# Tuning a minibinder for a THUMP domain protein

The target is a THUMP domain-containing protein from unclassified Theionarchaea, and the sequence here may be just one of its domains. The binding site combines a helical face bearing tryptophans and acidic residues with nearby loops and the end of the chain.

Target sequence: MFYLVTTPVNRQYDGMWEIQWAVENCKVIKTRYKGLFLIEADEEALQKIKDYETTAIYRVIPLDAVVSAQLPDITKETITIAQKKLKKGESFAVRCKRRGFSVSSKEIEQKIGAQIVETFKNPVNLDNPDKVVLIEIIDKKAGISILKKDGIVKKEVIEL

The starting design, a 63-residue minibinder: NKEFRREVKIRMVFLRRDFWSKVAEIAAESGGSEDFKNSPEFKALKKEFKKEHKALKELLKSQ

Co-folded model of the target and the binder:
């Protein structure tokens, strides 16, 4: 299972090391962006990171899938995930963050949101959704998650 | 005591940095092979780090 991890730009190695101590046998996957990396680990990793005393971790985001950063691929995979994770009547919002050159984040949000409404009939609530459809674009790849409110681990960063 | 907890957390950062610096030295001596993880030197280093790390964790819990 993949997770996206954010740190201060000047402390990414502290964050990588803290995660490696929290999660045995995780694989760290660097990106070209400072303060941003992926890990590959089991399902227990999120709780282990939450319980560990970190100093250099902002967020840990579980990814339901990683696909090519092309709108058709993102759309298809998001619908597949929503079929499993978006319950009847739950409100949602699509939120996209982009790093690198790619399709507009607003275009992705609008098109994916429309496809979910068309396919599943779930209501949209941009301000306070029951579920967030999170799309994280890193160059040519897109991480896709459908998360309840507390699905992202947020941690305190300690200034040295 | 917020200042005490901050000091302990900072000590943990430098303990981790020191450990990984020493691991990098051992790994370089092995020519990049993962076999260094079976060496007595690595195992001793890891054991000492775990001991020190546990002691710092206990200090955080006692507050």
């Amino acid at each position: 299972m993949f997770y996206l991890v954010t740190t201060p730009v000047n402390r990414q190695y502290d964050g990588m090391w803290e995660i490696q101590w929290a999660v045995e046998n995780c694989k760290v996957i660097k990106t070209r962006y400072k303060g941003l990396f992926l890990i590959e680990a089991d399902e227990e990793a999120l709780q282990k990171i939450k319980d560990y005393e970190t100093t250099a971790i902002y967020r840990v985001i579980p990814l339901d899938a990683v696909v090519s950063a092309q709108l058709p691929d993102i759309t298809k995979e998001t619908i597949t995930i929503a079929q499993k994770k978006l319950k009847k009547g739950e409100s949602f919002a699509v939120r996209c963050k982009r790093r690198g050159f790619s399709v507009s984040s607003k275009e992705i949000e609008q098109k994916i949101g429309a496809q979910i409404v068309e396919t599943f009939k779930n209501p949209v609530n941009l301000d306070n959704p029951d579920k967030v459809v999170l799309i994280e674009i890193i160059d040519k790849k897109a991480g896709i998650s459908i998360l309840k409110k507390d699905g992202i681990v947020k941690k305190e960063v300690i200034e040295l | 005591n917020k200042e005490f907890r901050r000091e302990v957390k900072i000590r943990m950062v430098f303990l981790r940095r020191d450990f990984w610096s020493k691991v990098a030295e051992i790994a370089a001596e092995s020519g990049g092979s993962e076999d260094f993880k079976n060496s007595p030197e690595f195992k001793a280093l890891k054991k000492e780090f775990k001991k020190e790390h546990k002691a710092l964790k206990e200090l955080l819990k006692s507050q």

The binder's first helix runs across the site, from target Ile158 and Leu160 to Trp17 and Trp21, while its third helix meets target Trp21, Tyr52 and Glu53. Each variant is built on the current lead, the best design so far, and compared with it. All structures and effects here are model predictions, untested in the lab.

## 1. Arginine 17 to histidine

Binder Arg17, in the first helix, forms a salt bridge with target Asp14 and rests against Trp17, though it also lies near the target's positively charged Arg11.

Predicted binding is reduced with histidine, and the model cannot place the binder reliably. Shorter and mostly neutral, histidine probably cannot maintain the salt bridge. The starting design remains the lead.

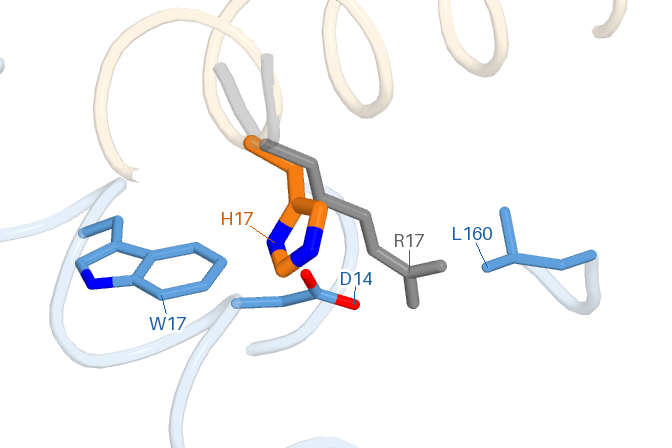
Arginine 17 to histidine, overlaid on the earlier pose near target Asp14, Trp17 and Leu160, with the old side chain gray, the new one orange and target residues blue. Each close-up shows one of several predicted models, with close polar atoms joined by dashes; the text follows the consensus of the predictions, so the two can differ.

## 2. Lysine 9 to leucine

Two turns back along the same helix, binder Lys9 pairs with target Glu53 and leans on Ile158.

Leucine improves predicted binding. The salt bridge goes, but the new side chain nestles against target Glu53, Thr55 and Ile158. A compact hydrophobic group seems worth more here than a flexible charged one. This variant becomes the current lead.

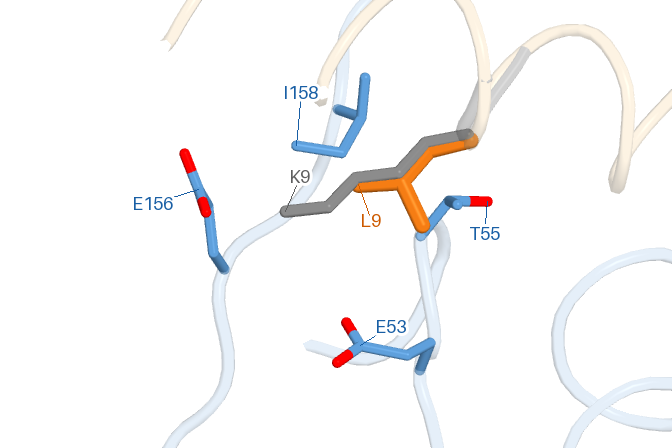
Lysine 9 to leucine, with target Glu53, Thr55, Glu156 and Ile158.

## 3. Valine 13 to phenylalanine

Binder Val13 sits midway along the first helix, touching target Thr55 and Leu160.

With phenylalanine, predicted binding is essentially unchanged. The ring keeps Leu160 and trades Thr55 for target Asp14, Trp17 and Glu18. Other contacts shuffle too: binder Arg16 switches its salt bridge from target Glu18 to Glu53, and binder Leu9 leaves Thr55. Gains and losses may cancel, and valine stays.

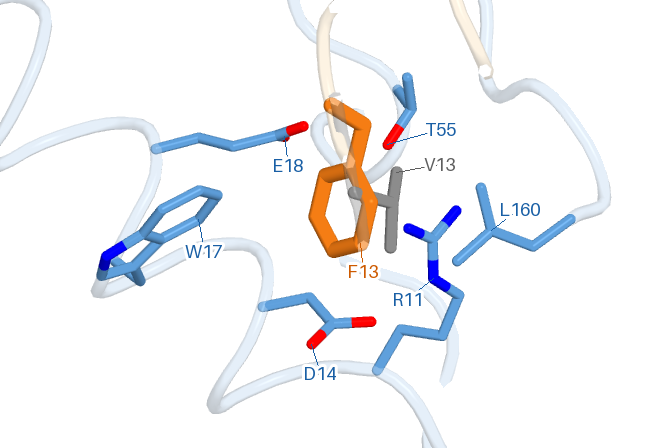
Valine 13 to phenylalanine, with target Asp14, Trp17, Glu18, Thr55 and Leu160.

## 4. Leucine 9 to tryptophan

In the current lead, binder Leu9 lies among target Glu53, Thr55 and Ile158.

Predicted binding is sharply reduced by tryptophan, and no dependable binding arrangement emerges. The large, rigid indole is probably too bulky for a space that suits leucine, so leucine is kept.

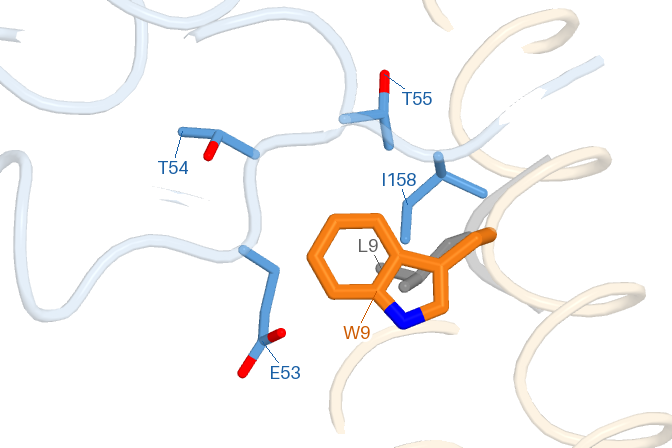
Leucine 9 to tryptophan, with target Glu53, Thr54, Thr55 and Ile158.

## 5. Arginine 16 to lysine

Binder Arg16, in the first helix, lies against target Glu18 and Trp21, forming a salt bridge with the former and a hydrogen bond with Tyr52.

Lysine leaves predicted binding about the same. It retains the Trp21 contact and the Tyr52 hydrogen bond but lets go of Glu18, suggesting that this salt bridge contributes little. The lead does not change.

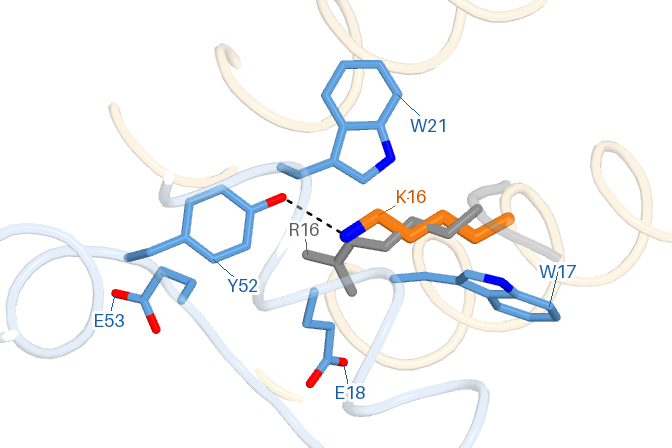
Arginine 16 to lysine, with target Trp17, Glu18, Trp21 and Tyr52.

## 6. Arginine 17 to leucine

Binder Arg17 still pairs with target Asp14 and lies against Trp17, close to Arg11.

The mutation greatly reduces predicted binding, leaving the binder's placement uncertain. Leucine could in principle cover a tryptophan, but it offers nothing to an aspartate. Together with the histidine result, this suggests that arginine's reach and charge outweigh any repulsion from target Arg11. Arginine stays.

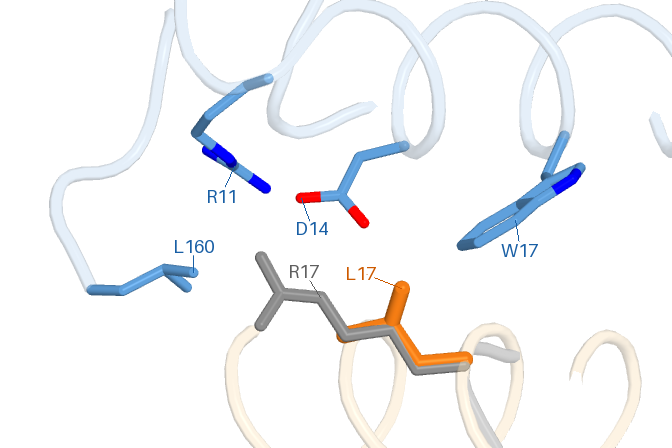
Arginine 17 to leucine, overlaid on the earlier pose near target Arg11, Asp14, Trp17 and Leu160.

## 7. Arginine 6 to methionine

Near the start of the first helix, binder Arg6 makes a hydrogen bond to the backbone of target Glu159.

Methionine reduces predicted binding, and the model settles on no trustworthy complex. Although long and flexible, it lacks arginine's charge and hydrogen bond donors, which may help hold the target's tail. The mutation is dropped.

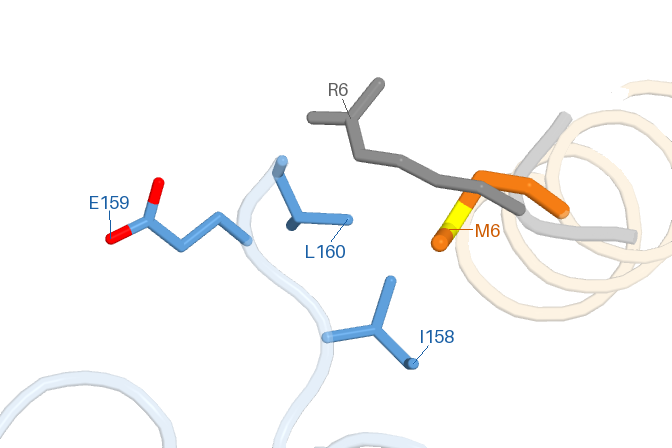
Arginine 6 to methionine, with target Ile158, Glu159 and Leu160.

## 8. Arginine 16 to aspartate

This mutation reverses the charge of binder Arg16, which contacts target Glu18, Trp21 and Tyr52.

Predicted binding is improved. Asp16 gives up Glu18 and Tyr52, instead resting on target Trp17 and forming a hydrogen bond with Trp21. Its short carboxylate seems well placed to accept that bond from the indole NH, something neither arginine nor lysine can do. The current lead now carries Leu9 and Asp16.

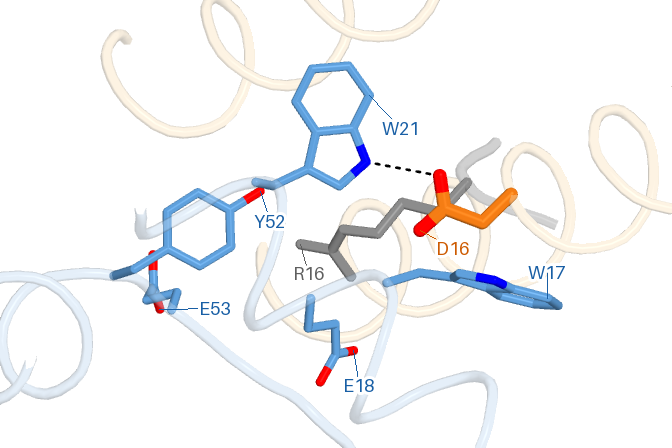
Arginine 16 to aspartate, with target Trp17, Glu18, Trp21 and Tyr52.

## 9. Histidine 53 to arginine

In the current lead, binder His53 reaches from the third helix to touch target Trp21 and hydrogen bond with it.

Arginine brings a large reduction in predicted binding. It turns to target Tyr52, lying against it and forming hydrogen bonds with it and the Glu53 backbone. Meanwhile, binder Arg6 and Ile10 lose their packing against target Ile158 and Leu160, and binder Asp16 comes near the like-charged target Glu18. The longer side chain appears to shift the whole binder, so histidine stays.

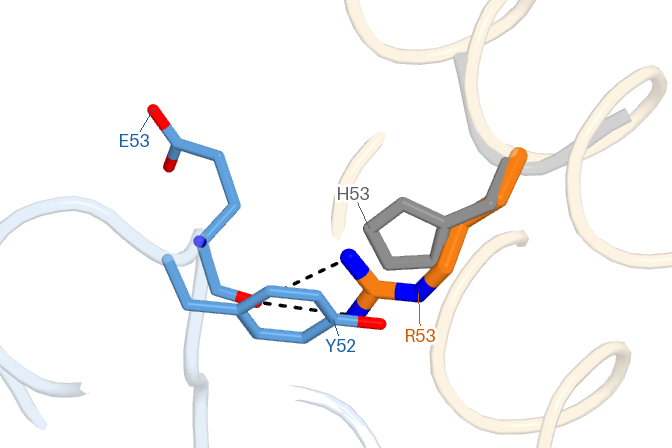
Histidine 53 to arginine, with the old binder overlaid on the new pose beside target Tyr52 and Glu53.

## 10. Lysine 50 to proline

Binder Lys50, in the third helix, only grazes target Trp21.

Predicted binding is strongly reduced with proline, and no convincing complex is found. So light a contact is unlikely to account for this. More probably, proline, which lacks a backbone NH, distorts the helix that presents binder Phe49 and His53. The lead keeps its lysine.

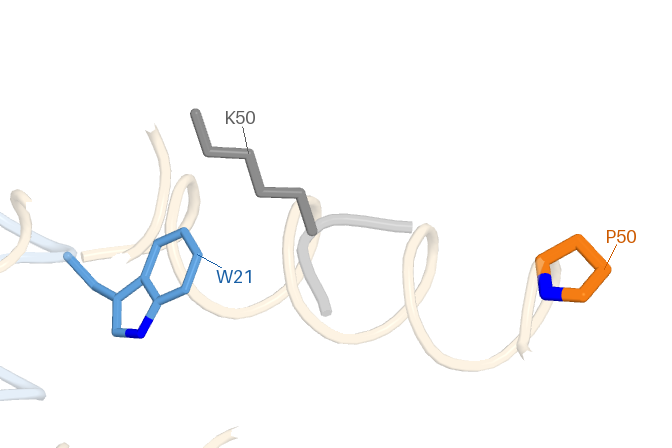
Lysine 50 to proline, overlaid on the earlier pose beside target Trp21.

## 11. Arginine 6 to histidine

Binder Arg6 now lies along target Ile158 as well as bonding to the Glu159 backbone.

Here predicted binding is reduced. Histidine preserves both interactions, but binder Ile10 slips off target Leu160 and binder Arg17 off target Trp17, while new contacts form elsewhere. The shorter side chain may hold the tail only by shifting the helix. Arginine is retained.

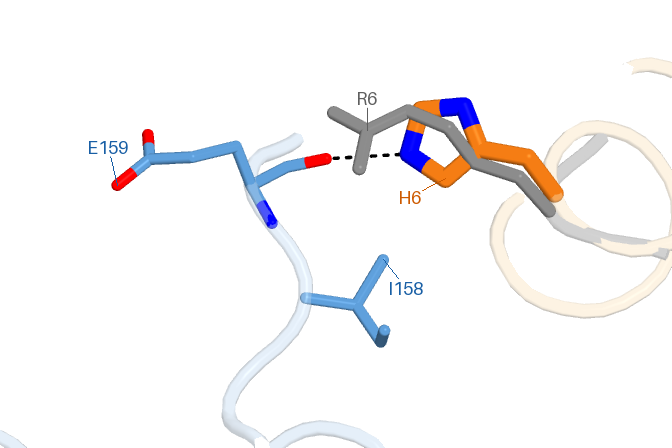
Arginine 6 to histidine, with target Ile158 and Glu159.

## 12. Lysine 57 to phenylalanine

Binder Lys57, a turn beyond His53 in the third helix, rests against target Tyr52.

Phenylalanine reduces predicted binding substantially. The ring still touches Tyr52, and binder Leu60 picks up target Glu53. However, binder Asp16 loses its hydrogen bond to target Trp21, and binder Arg17 leaves target Trp17. Accommodating a rigid ring may pull the first helix out of position. Lysine stays.

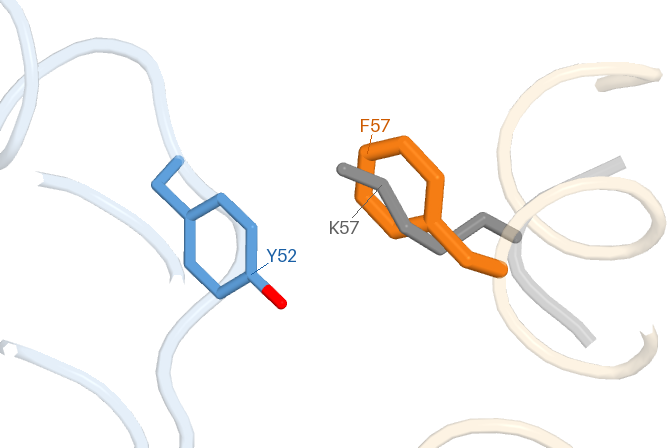
Lysine 57 to phenylalanine, with target Tyr52.

## 13. Aspartate 16 to glutamate

Binder Asp16 touches target Trp17 and hydrogen bonds with Trp21. Glutamate has the same charge and is one methylene longer.

That extension reduces predicted binding. Glu16 keeps the Trp17 contact but loses the hydrogen bond, so aspartate's advantage probably comes from geometry more than charge alone. The lead keeps Asp16.

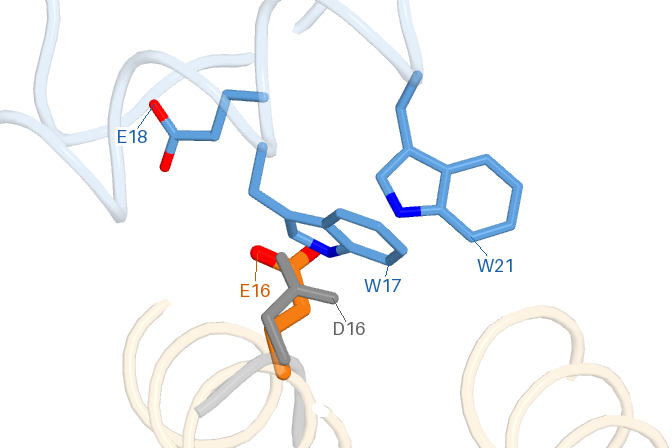
Aspartate 16 to glutamate, with target Trp17, Glu18 and Trp21.

## 14. Isoleucine 10 to valine

Binder Ile10, in the first helix, sits against Leu160, the target's last residue.

Predicted binding is reduced with valine. It still touches Leu160, so a lost partner is not the explanation, though with one carbon fewer it may cover the leucine less fully. Isoleucine remains.

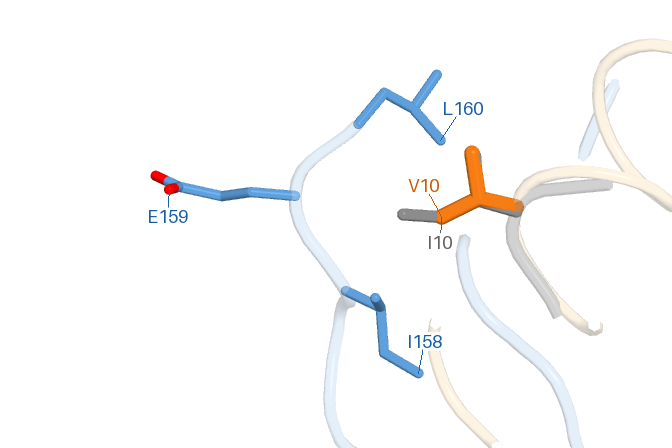
Isoleucine 10 to valine, with target Ile158, Glu159 and Leu160.

## 15. Serine 39 to threonine

Binder Ser39 lies in a loop and has no consistent contact with the target.

Threonine gives improved predicted binding. It makes no lasting contact either, so the interface does not explain the gain, and an effect on the binder's own shape is only a guess. Thr39 joins the current lead.

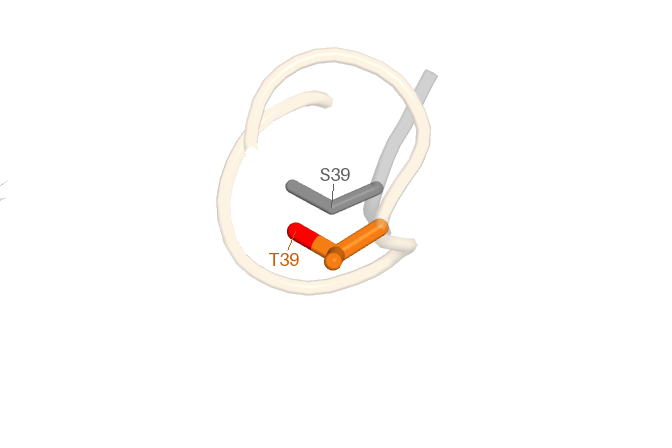
Serine 39 to threonine, with no target residue close enough to be drawn.

## 16. Histidine 53 to arginine, with Thr39 present

Binder His53 still touches and hydrogen bonds with target Trp21 when this mutation is tried on the new lead.

Once again, predicted binding is greatly reduced. Arginine engages target Tyr52 and the Glu53 backbone, while binder Arg6 and Ile10 lose their packing on the target's tail. This time binder Asp16 also loses its bond to target Trp21. The repeat supports the idea that arginine displaces the binder, and the lead stands.

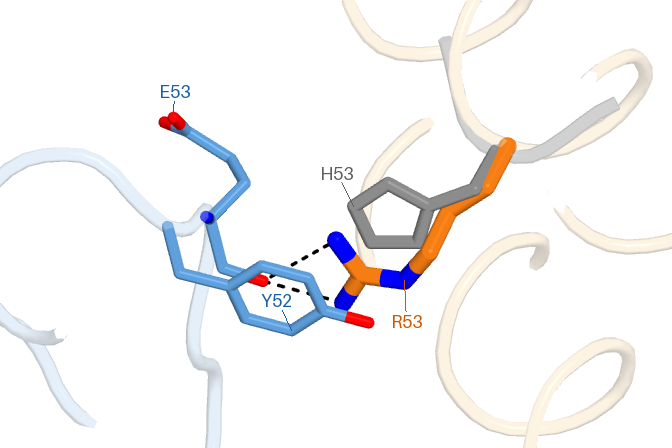
Histidine 53 to arginine in the Thr39 design, with the old binder overlaid on the new pose beside target Tyr52 and Glu53.

## What this target wants from a binder

The best design carries lysine 9 to leucine, arginine 16 to aspartate and serine 39 to threonine. Its predicted binding is greatly improved over the start, and its interface is modelled with confidence.

Final sequence: NKEFRREVLIRMVFLDRDFWSKVAEIAAESGGSEDFKNTPEFKALKKEFKKEHKALKELLKSQ

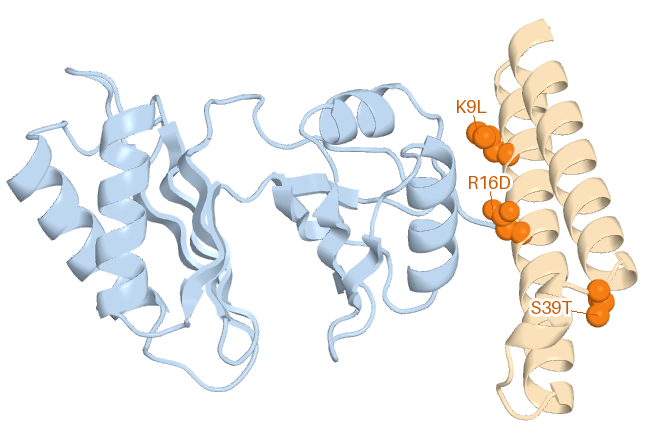
The whole final complex, with the target pale blue, the binder pale orange and side chains that differ from the start as orange spheres.

Around the target's tryptophans, the predictions favor precisely placed polar groups: binder Asp16 and His53 hydrogen bonding with target Trp21, and binder Arg17 reaching target Asp14 across Trp17. Binder Trp20 and Phe49 add aromatic contacts, though neither was varied.

Toward the target's loops and tail, they favor moderately sized hydrophobic residues: binder Leu9 against target Glu53 and Thr55, Ile10 against target Leu160, and Val13 alongside, where phenylalanine is tolerated without gain. At the edges, they favor long, positive side chains, with binder Arg6 on the target's tail and Lys57 on target Tyr52. Threonine is preferred at binder position 39, for unclear reasons.

In the binder, the predictions argue against bulky rings at 9 and 57, longer side chains in place of Asp16 or His53, trimming Ile10, giving up Arg6 or Arg17, and proline within the third helix.